# An antibody against a molybdopterin synthase sulfur carrier

A loop tyrosine marks this site on the molybdopterin synthase sulfur carrier subunit from Chloroflexota. Around it lie charged loop residues, a largely hydrophobic strand surface and a tail ending in two glycines. The binder is an antibody Fv, with its heavy (HC) and light (LC) chains each numbered sequentially. Every structure and binding effect described here is inferred by computation, and none is observed in experiment.

Target sequence: MKITLLFFATLRSLTGLKSLEVELPPGSRVADLKKWVADRYPDVAPALVETVLISVNREYAEDGDPIPDGAEIALFPPVSGG

Starting design: VH: QVQLQESGPGLVKPSETLSLTCTVSGGSISRRSYFLGWIRQPPGKGLEWIGSIIYGVGTYYNPSLKSRVTISVDTSKNQFSLKMNSMTAADTAVYYCARGKVKVDTTDPPSFSSNTAYWGQGTLVTVSS VL: QSALTQPPSVSGAPGQRVAISCTGSSAKIISSNDVHWYQQLPRTAPKLLIYGNDKRPSGVPDRFSGSQSGTSASLVITGLQPEDEADYFCQSNEDGSFFLVFGTGTKVTVL

The two are predicted to dock like this:
């Protein structure tokens, strides 16, 4: 299945990309995408991957959430209060 | 059916701390997409946002109240709470808890939209000696 | 003071159309963030009426509609009914934040 992956803030610097189209196995979950990012972009440290905030189709998501085909997935570095 | 219920004292003395709890039934509070908020309304007046938790994301307070407000979550009881120190007569209001959703617009820079679909019935808190 | 300004009151006869404006103190508040609307019947909690500028939750009659243009948002009630007599609040986020801002509120009177 195809998804569009967006990088924000320091994740852009660490990956060198604003966006990327990714092919994932059908039935992939958010946790699987996080592993894919960590494997492909070693400058994104494992500790950062653990704490990154992820939206799926403009809604914050959990590691166990399924990824729909054609989804827009955005990665944000962790934020503290406002 | 998601339902919210405020609980706590209806009368608080000046300078004391208000403590309110919102109990949520018929749904979870531990999703990152959920906005868990406190809003108040002085009698005959408008709505004022006090603060919110977005679970697993952060806690945010109205800057005018930030120095005396704490909001917390107890996931084991499916509750979230408000503490407000140094109460005065100006803090007399109906206090509402609410649950809503956060939309993350993936613009550059990103922006956020939050609405509150579920409201408690409200609890009047009077600050009087 | 609120960053979202509404007229204090509007009125109409049954069957008429009324419109409630919601104007941001900054052009970005309305143009960059969704606007939501709440109906508050007397002595009750607010109820979500319109979300995402123009979407109705299930159970809200289609005589309620919302729109957004430039620095302003609008709630329109067509076919005004006596039960629509209530206070109406717009709500959005402050620019680039999770901070909620509510409009000043509008009392709708049915004549």

Initially, HC Val57, HC Val102, HC Val104 and LC Phe98 surround the tyrosine, target Tyr60. The HC also has a Tyr60, which lies against the target's tail. Each design is built on and compared with the working design, the best so far.

## CDR-H3 and CDR-L3

The first design has glutamate in place of HC Pro109, a CDR-H3 residue with no lasting target contact. Predicted affinity is lower. The glutamate finds no partner, and HC Ser33 loses its hydrogen bond to target Glu59. Removing proline may loosen the loop with nothing in return.

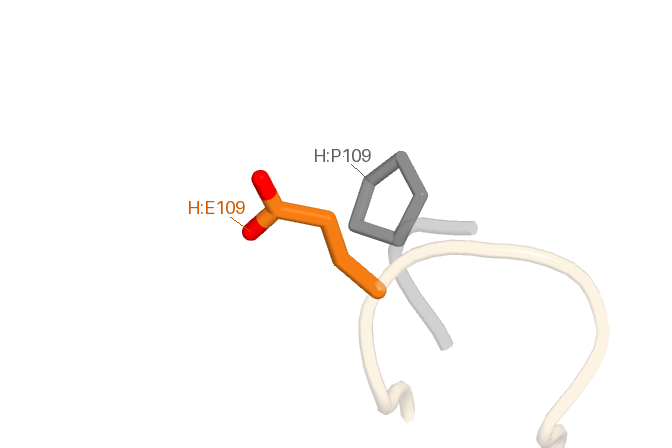
Glutamate in place of HC Pro109, with the old side chain gray and the new one orange; target residues, blue in the close-ups, are too distant to appear here. The close-ups each come from a single predicted structure, whose polar contacts are dashed; some don't hold up in repeat predictions, and the text doesn't count them.

The same glutamate in place of HC Pro109 is next paired with histidine in place of LC Phe98, which packs against target Tyr60. The pair is predicted to stabilize the complex and becomes the working design. Histidine hydrogen-bonds to target Tyr60 and packs against both it and target Val79, while HC Glu109 only grazes target Phe8. Since glutamate alone was unfavorable, the gain probably comes from histidine, whose compact ring can both pack and make polar contacts.

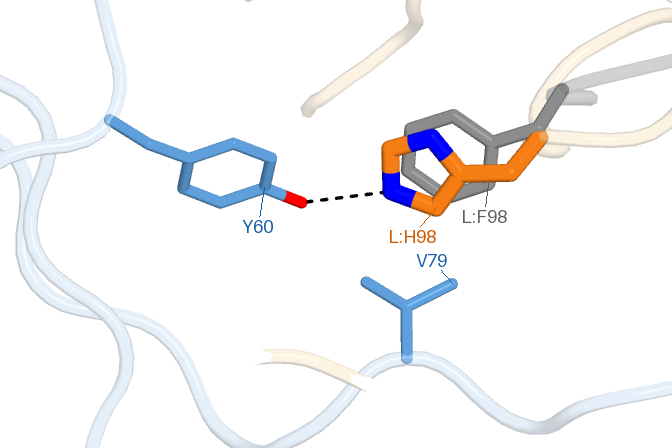
Histidine in place of LC Phe98, with target Tyr60 and Val79.

Aspartate goes in place of HC Ser33, which brushes target Glu59 and Tyr60, and glycine in place of HC Pro110, which rests on target Phe8 and Phe76. This design comes out behind in the prediction. Aspartate puts a negative charge beside target Glu59, and glycine leaves the two aromatic rings largely uncovered. Repulsion, lost packing or both could be responsible.

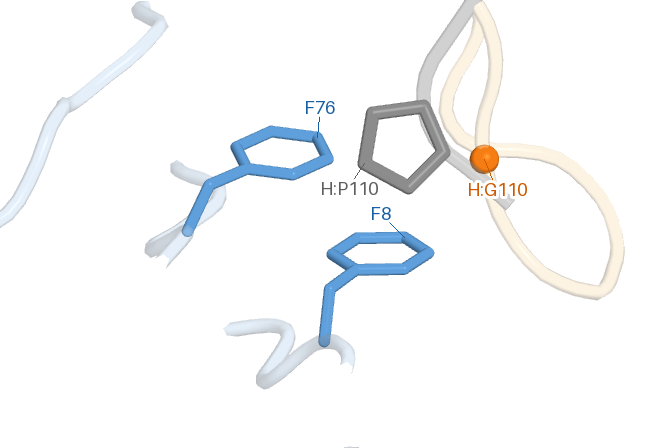
Glycine in place of HC Pro110, with target Phe8 and Phe76.

## Around target Tyr60

Tyrosine in place of LC His98 changes the ring that hydrogen-bonds to target Tyr60 and packs against target Val79. Predicted affinity is much lower. Tyrosine keeps the hydrogen bond but packs against target Gly81 instead of Val79, and HC Val102 and Val104 lose packing contacts. The longer side chain seems to disturb its neighbors, so a hydrogen bond alone is apparently not enough.

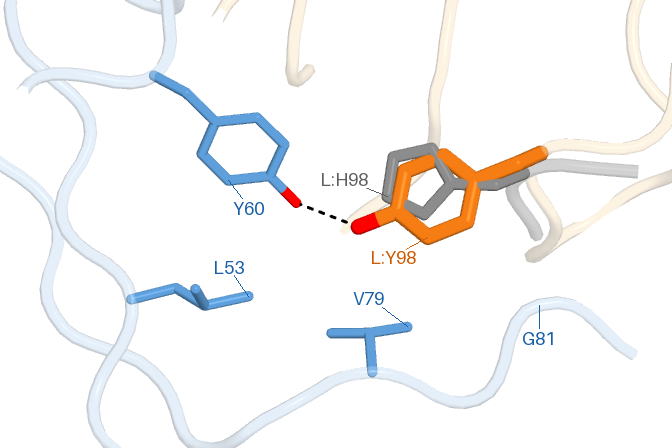
Tyrosine in place of LC His98, with target Leu53, Tyr60, Val79 and Gly81.

One design combines asparagine in place of HC Ser33, phenylalanine in place of HC Val57, histidine in place of HC Tyr60 and arginine in place of HC Val104. The serine lightly touches target Glu59, Val57 packs against target Leu53 and Tyr60, and the tyrosine lines the tail. Val104 sits on target Ser55, Tyr60 and Phe76, pairing backbones with target Arg58. The set is predicted to destabilize the complex greatly. No reliable binding pose emerges, so crowding where the valines sat is only a guess.

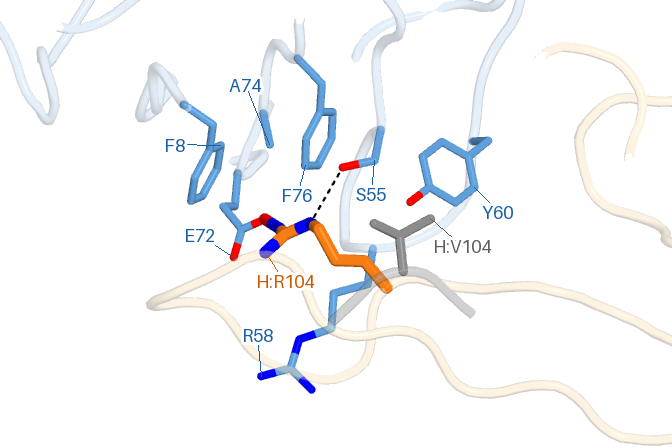
Arginine in place of HC Val104, with target residues including Ser55, Arg58, Tyr60 and Phe76.

Leucine in place of HC Val102 lengthens a side chain that packs against target Tyr60. The prediction puts it behind. Leucine still meets that ring, but HC Tyr60 and LC Phe99 lose contacts with the tail. The space may suit valine's shorter, branched shape.

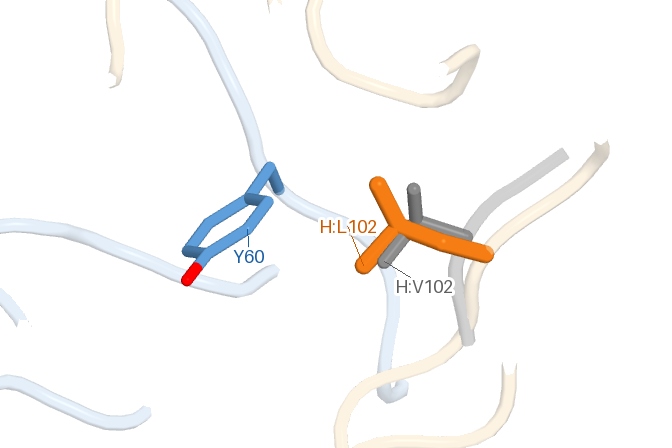
Leucine in place of HC Val102, with target Tyr60.

Another design has threonine in place of HC Val57, leucine in place of HC Tyr60, proline in place of HC Asp105 and aspartate in place of HC Glu109. The old residues respectively pack against target Leu53 and Tyr60, line the tail, form a salt bridge with target Arg58 and graze target Phe8. Predicted affinity falls sharply. The pose is too uncertain to read contacts from, and no single substitution can be blamed.

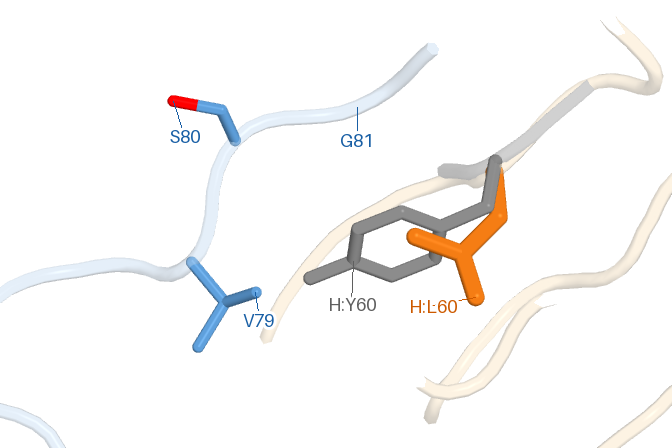
Leucine in place of HC Tyr60, overlaid on the earlier design's pose, with target Val79, Ser80 and Gly81.

## CDR-H1, CDR-H2 and their neighbors

Asparagine in place of HC Arg32 and serine in place of HC Val57 come with tyrosine in place of HC Lys103 and valine in place of HC Phe112. The arginine holds target Tyr60, Ala61 and Glu62, and Val57 covers target Leu53 and Tyr60. The lysine skims target Arg58, and the phenylalanine lies on target Phe76 and Val79. Together they are predicted to destabilize the complex. Asparagine preserves the arginine's contacts and the new tyrosine reaches target Glu59, but serine loses touch with the target and valine no longer reaches Phe76. Reduced hydrophobic packing is a plausible cause.

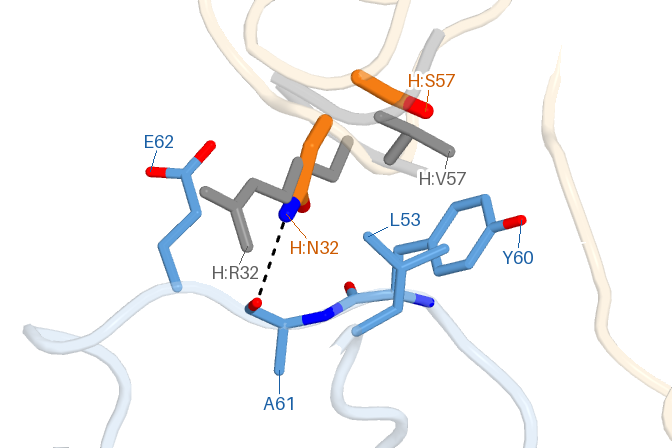
Asparagine in place of HC Arg32 and serine in place of HC Val57, with target Leu53, Tyr60, Ala61 and Glu62.

With glycine in place of HC Ser30, which only just reaches target Glu62, predicted affinity is essentially unchanged, and the serine stays. Glycine makes the same faint contact, suggesting that this peripheral side chain contributes little.

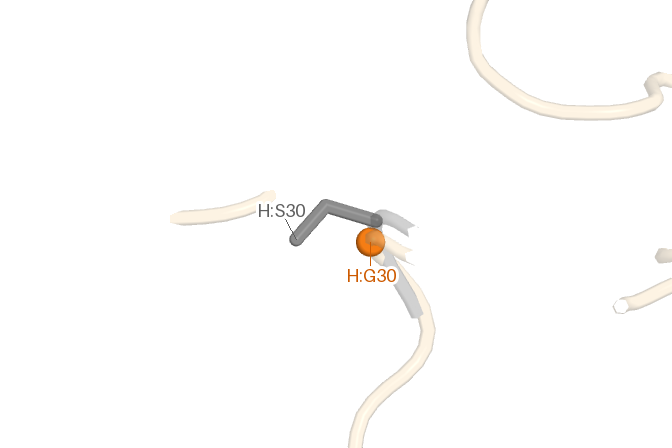
Glycine in place of HC Ser30, with no target residue near enough to be drawn.

Glycine in place of HC Tyr60 removes a ring that packs along target Val79 to Gly81 and hydrogen-bonds to the Val79 backbone. With it comes glutamate in place of HC Asp105, the salt-bridge partner of target Arg58. Predicted affinity is lower. Glutamate keeps the bridge, but glycine makes no stable contact and HC Thr107 loses its hydrogen bond to Arg58. The uncovered tail may be the cost, though neither substitution is tested alone.

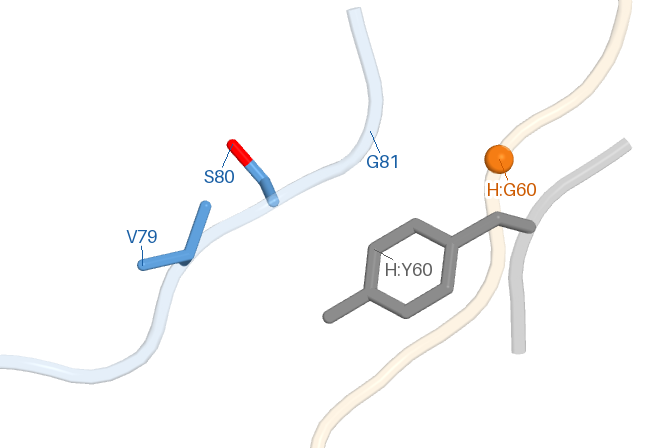
Glycine in place of HC Tyr60, with target Val79, Ser80 and Gly81.

Tyrosine in place of HC Arg32 alters a residue that packs against target Tyr60 and Glu62 and hydrogen-bonds to target Ala61 and Glu62. The design comes out level in the prediction and is not carried forward. Tyrosine packs along target Tyr60 to Glu62 without the hydrogen bonds, so added surface contact may offset them.

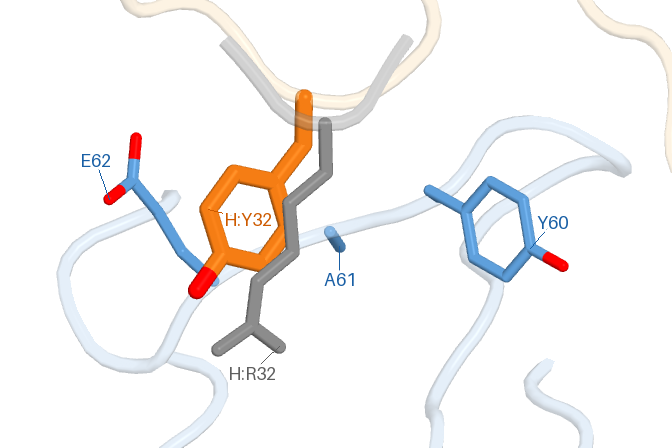
Tyrosine in place of HC Arg32, with target Tyr60, Ala61 and Glu62.

Glutamine in place of HC Gly56, which has no regular target contact, is combined with isoleucine in place of LC His98, the partner of target Tyr60 and Val79. This design falls far behind in the prediction. Glutamine gains no contact, while isoleucine loses target Tyr60 and scarcely reaches Val79. Losing the polar ring is the likelier cause, although replacing a loop glycine could also add strain.

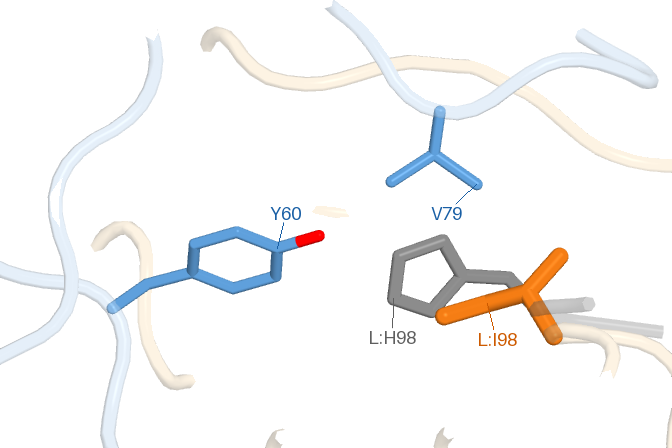
Isoleucine in place of LC His98, with target Tyr60 and Val79.

## The strand surface and the tail

Isoleucine in place of HC Pro110 changes the residue lying on target Phe8 and Phe76. Predicted affinity is higher, and this becomes the working design. Isoleucine packs against the same rings, and its larger hydrophobic side chain probably covers them better. HC Thr106 also gains a hydrogen bond to target Arg58. HC Tyr60 slides from target Val79 and Ser80 toward Gly82, so its exact seat on the tail appears flexible.

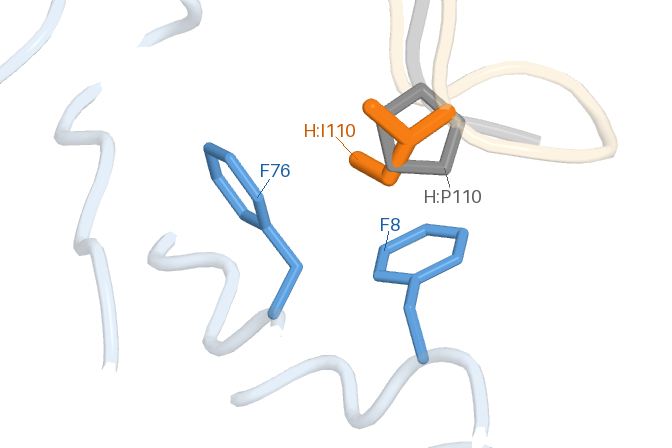
Isoleucine in place of HC Pro110, with target Phe8 and Phe76.

Nearby, isoleucine goes in place of HC Phe112, which packs against target Phe76 and Val79. The prediction shows no clear difference, and the working design stands. Isoleucine keeps Val79 and trades Phe76 for target Tyr60, apparently an even exchange of hydrophobic contacts.

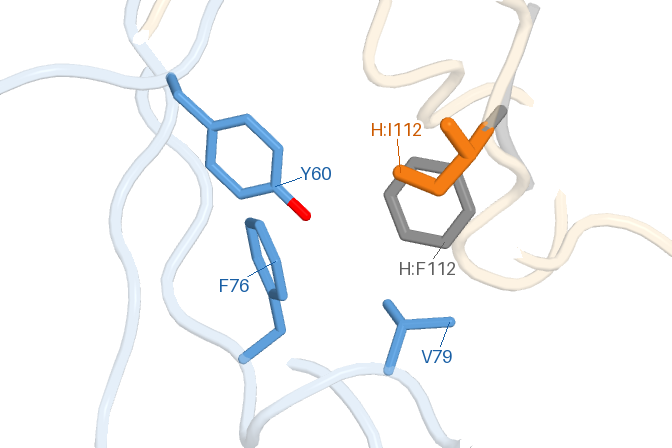
Isoleucine in place of HC Phe112, with target Tyr60, Phe76 and Val79.

Serine in place of HC Thr107 and isoleucine in place of HC Asn115 accompany threonine in place of LC Ser97 and isoleucine in place of LC Phe99. Thr107 hydrogen-bonds to target Arg58, Asn115 has no lasting contact, Ser97 grazes target Val79, and Phe99 packs against target Gly81. Predicted affinity stays about the same, and none is kept. The hydrogen bond and the Gly81 packing both disappear, while the new threonine only brushes the tail. Those lost contacts seem dispensable, unless the substitutions offset one another.

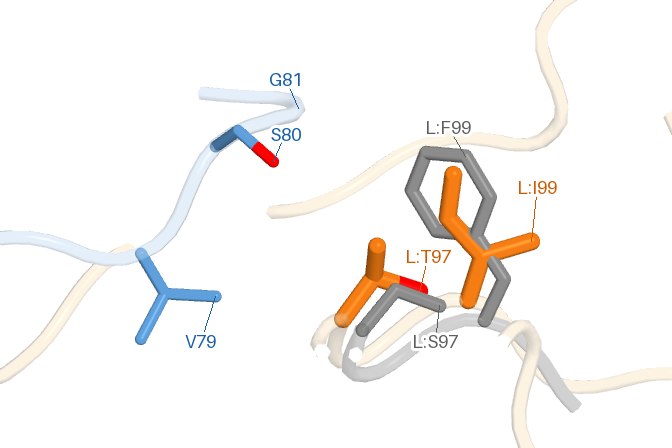
Isoleucine in place of LC Phe99 and threonine in place of LC Ser97, with target Val79, Ser80 and Gly81.

Isoleucine in place of HC Phe112 returns alongside asparagine in place of HC Asp105, proline in place of HC Thr116 and alanine in place of LC Phe99. Phe112 lies on target Phe76 and Val79, Asp105 pairs with target Arg58, Thr116 has no stable contact, and Phe99 meets target Gly81. The combination is predicted to stabilize the complex and becomes the working design.

Isoleucine again packs against target Tyr60 and Val79, alanine only skims the tail, and LC His98 gains a backbone-to-backbone hydrogen bond with target Ser80. The salt bridge to Arg58 is lost, as is one between HC Glu109 and target Arg12. Alanine may let the tail settle closer, and proline, still without target contact, may stiffen CDR-H3. Neither idea is tested separately, and the isoleucine alone was neutral.

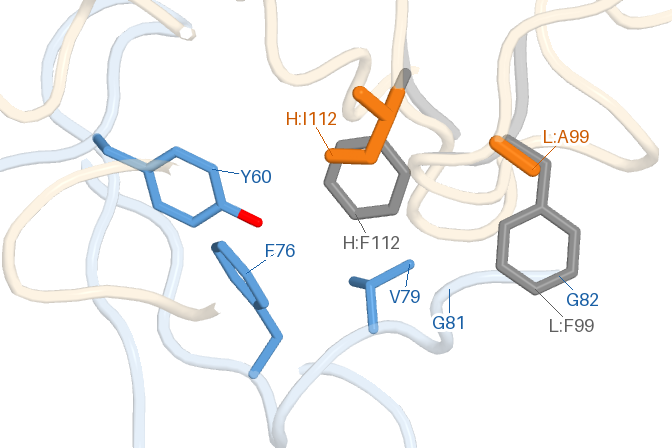
Isoleucine in place of HC Phe112 and alanine in place of LC Phe99, with target Tyr60, Phe76, Val79, Gly81 and Gly82.

Phenylalanine in place of LC His98 restores the starting residue where histidine now hydrogen-bonds to target Tyr60 and the backbone of target Val79 and Ser80. Predicted affinity is far lower. Phenylalanine keeps the packing and the backbone-to-backbone bond to Ser80, but its ring cannot make histidine's hydrogen bonds. This argues that polarity matters here along with shape.

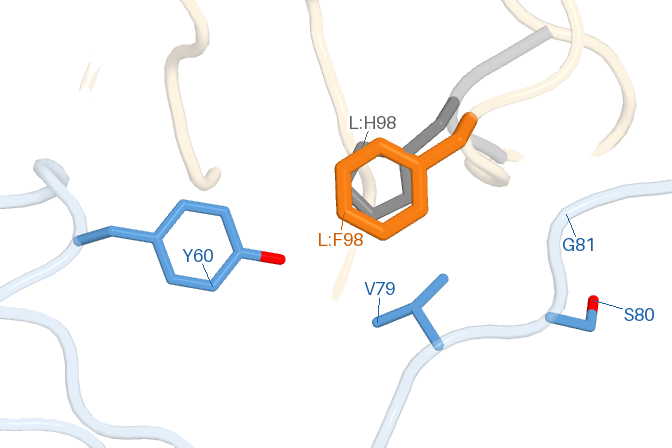
Phenylalanine in place of LC His98, with target Tyr60, Val79, Ser80 and Gly81.

Aspartate in place of HC Thr107 and phenylalanine in place of HC Ile112 join alanine in place of LC Gly96 and asparagine in place of LC Ser97. Thr107 hydrogen-bonds to target Arg58, Ile112 packs against target Tyr60 and Val79, and both LC residues lightly touch the tail. The design comes out behind in the prediction. Aspartate forms a salt bridge with Arg58 and phenylalanine reaches target Phe76, but LC His98 loses its Val79 packing and its backbone pairing with Ser80. Disturbing the histidine may outweigh those gains.

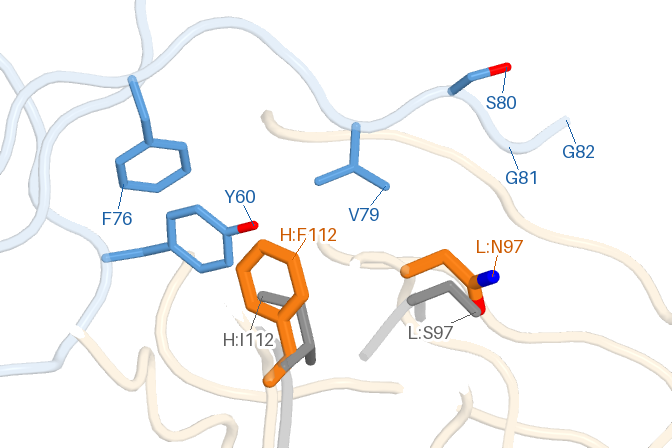
Phenylalanine in place of HC Ile112 and asparagine in place of LC Ser97, with target Tyr60, Phe76 and Val79 to Gly82.

## What the target wants

The best design carries HC Asn105, Glu109, Ile110, Ile112 and Pro116 with LC His98 and Ala99. Its predicted affinity is far higher than that of the start, and its interface is modelled with confidence.

Final design: VH: QVQLQESGPGLVKPSETLSLTCTVSGGSISRRSYFLGWIRQPPGKGLEWIGSIIYGVGTYYNPSLKSRVTISVDTSKNQFSLKMNSMTAADTAVYYCARGKVKVNTTDEISISSNPAYWGQGTLVTVSS VL: QSALTQPPSVSGAPGQRVAISCTGSSAKIISSNDVHWYQQLPRTAPKLLIYGNDKRPSGVPDRFSGSQSGTSASLVITGLQPEDEADYFCQSNEDGSHALVFGTGTKVTVL

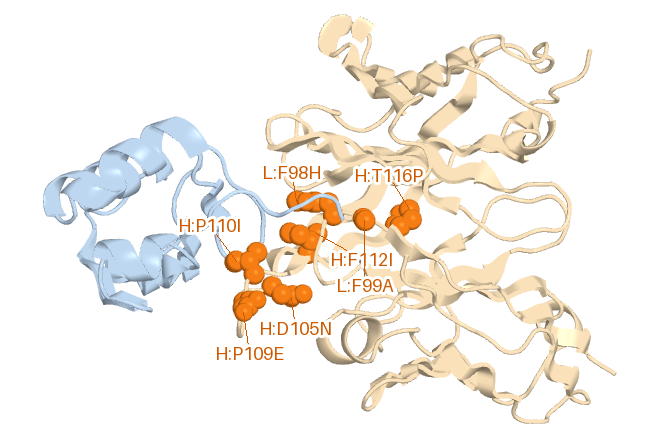
The final complex, with the target pale blue, the binder pale orange and side chains that differ from the start as orange spheres.

The predictions favor a compact polar ring between target Tyr60 and the tail. Histidine at LC 98 supplies it, while phenylalanine and tyrosine fall well short. They also favor hydrophobic cover for target Phe8 and Phe76, best provided by isoleucine at HC 110, with isoleucine or phenylalanine at HC 112.

Around target Tyr60, they favor keeping the valines at HC 57, 102 and 104, with HC Tyr60 on the tail, although only Val102 is tested alone. Target Arg58 is held by backbone pairing with HC Val104 and hydrogen bonds from HC Thr106 and Thr107, and appears not to need a salt bridge. Target Glu59 pairs with HC Lys101, while HC 30 and 32 tolerate the substitutions tried singly.

The predictions argue against extra bulk at HC 102 and changes that unseat LC His98. Less certainly, since they come only in combinations, they also disfavor an acidic side chain beside target Glu59 and glycine at HC 60 or 110.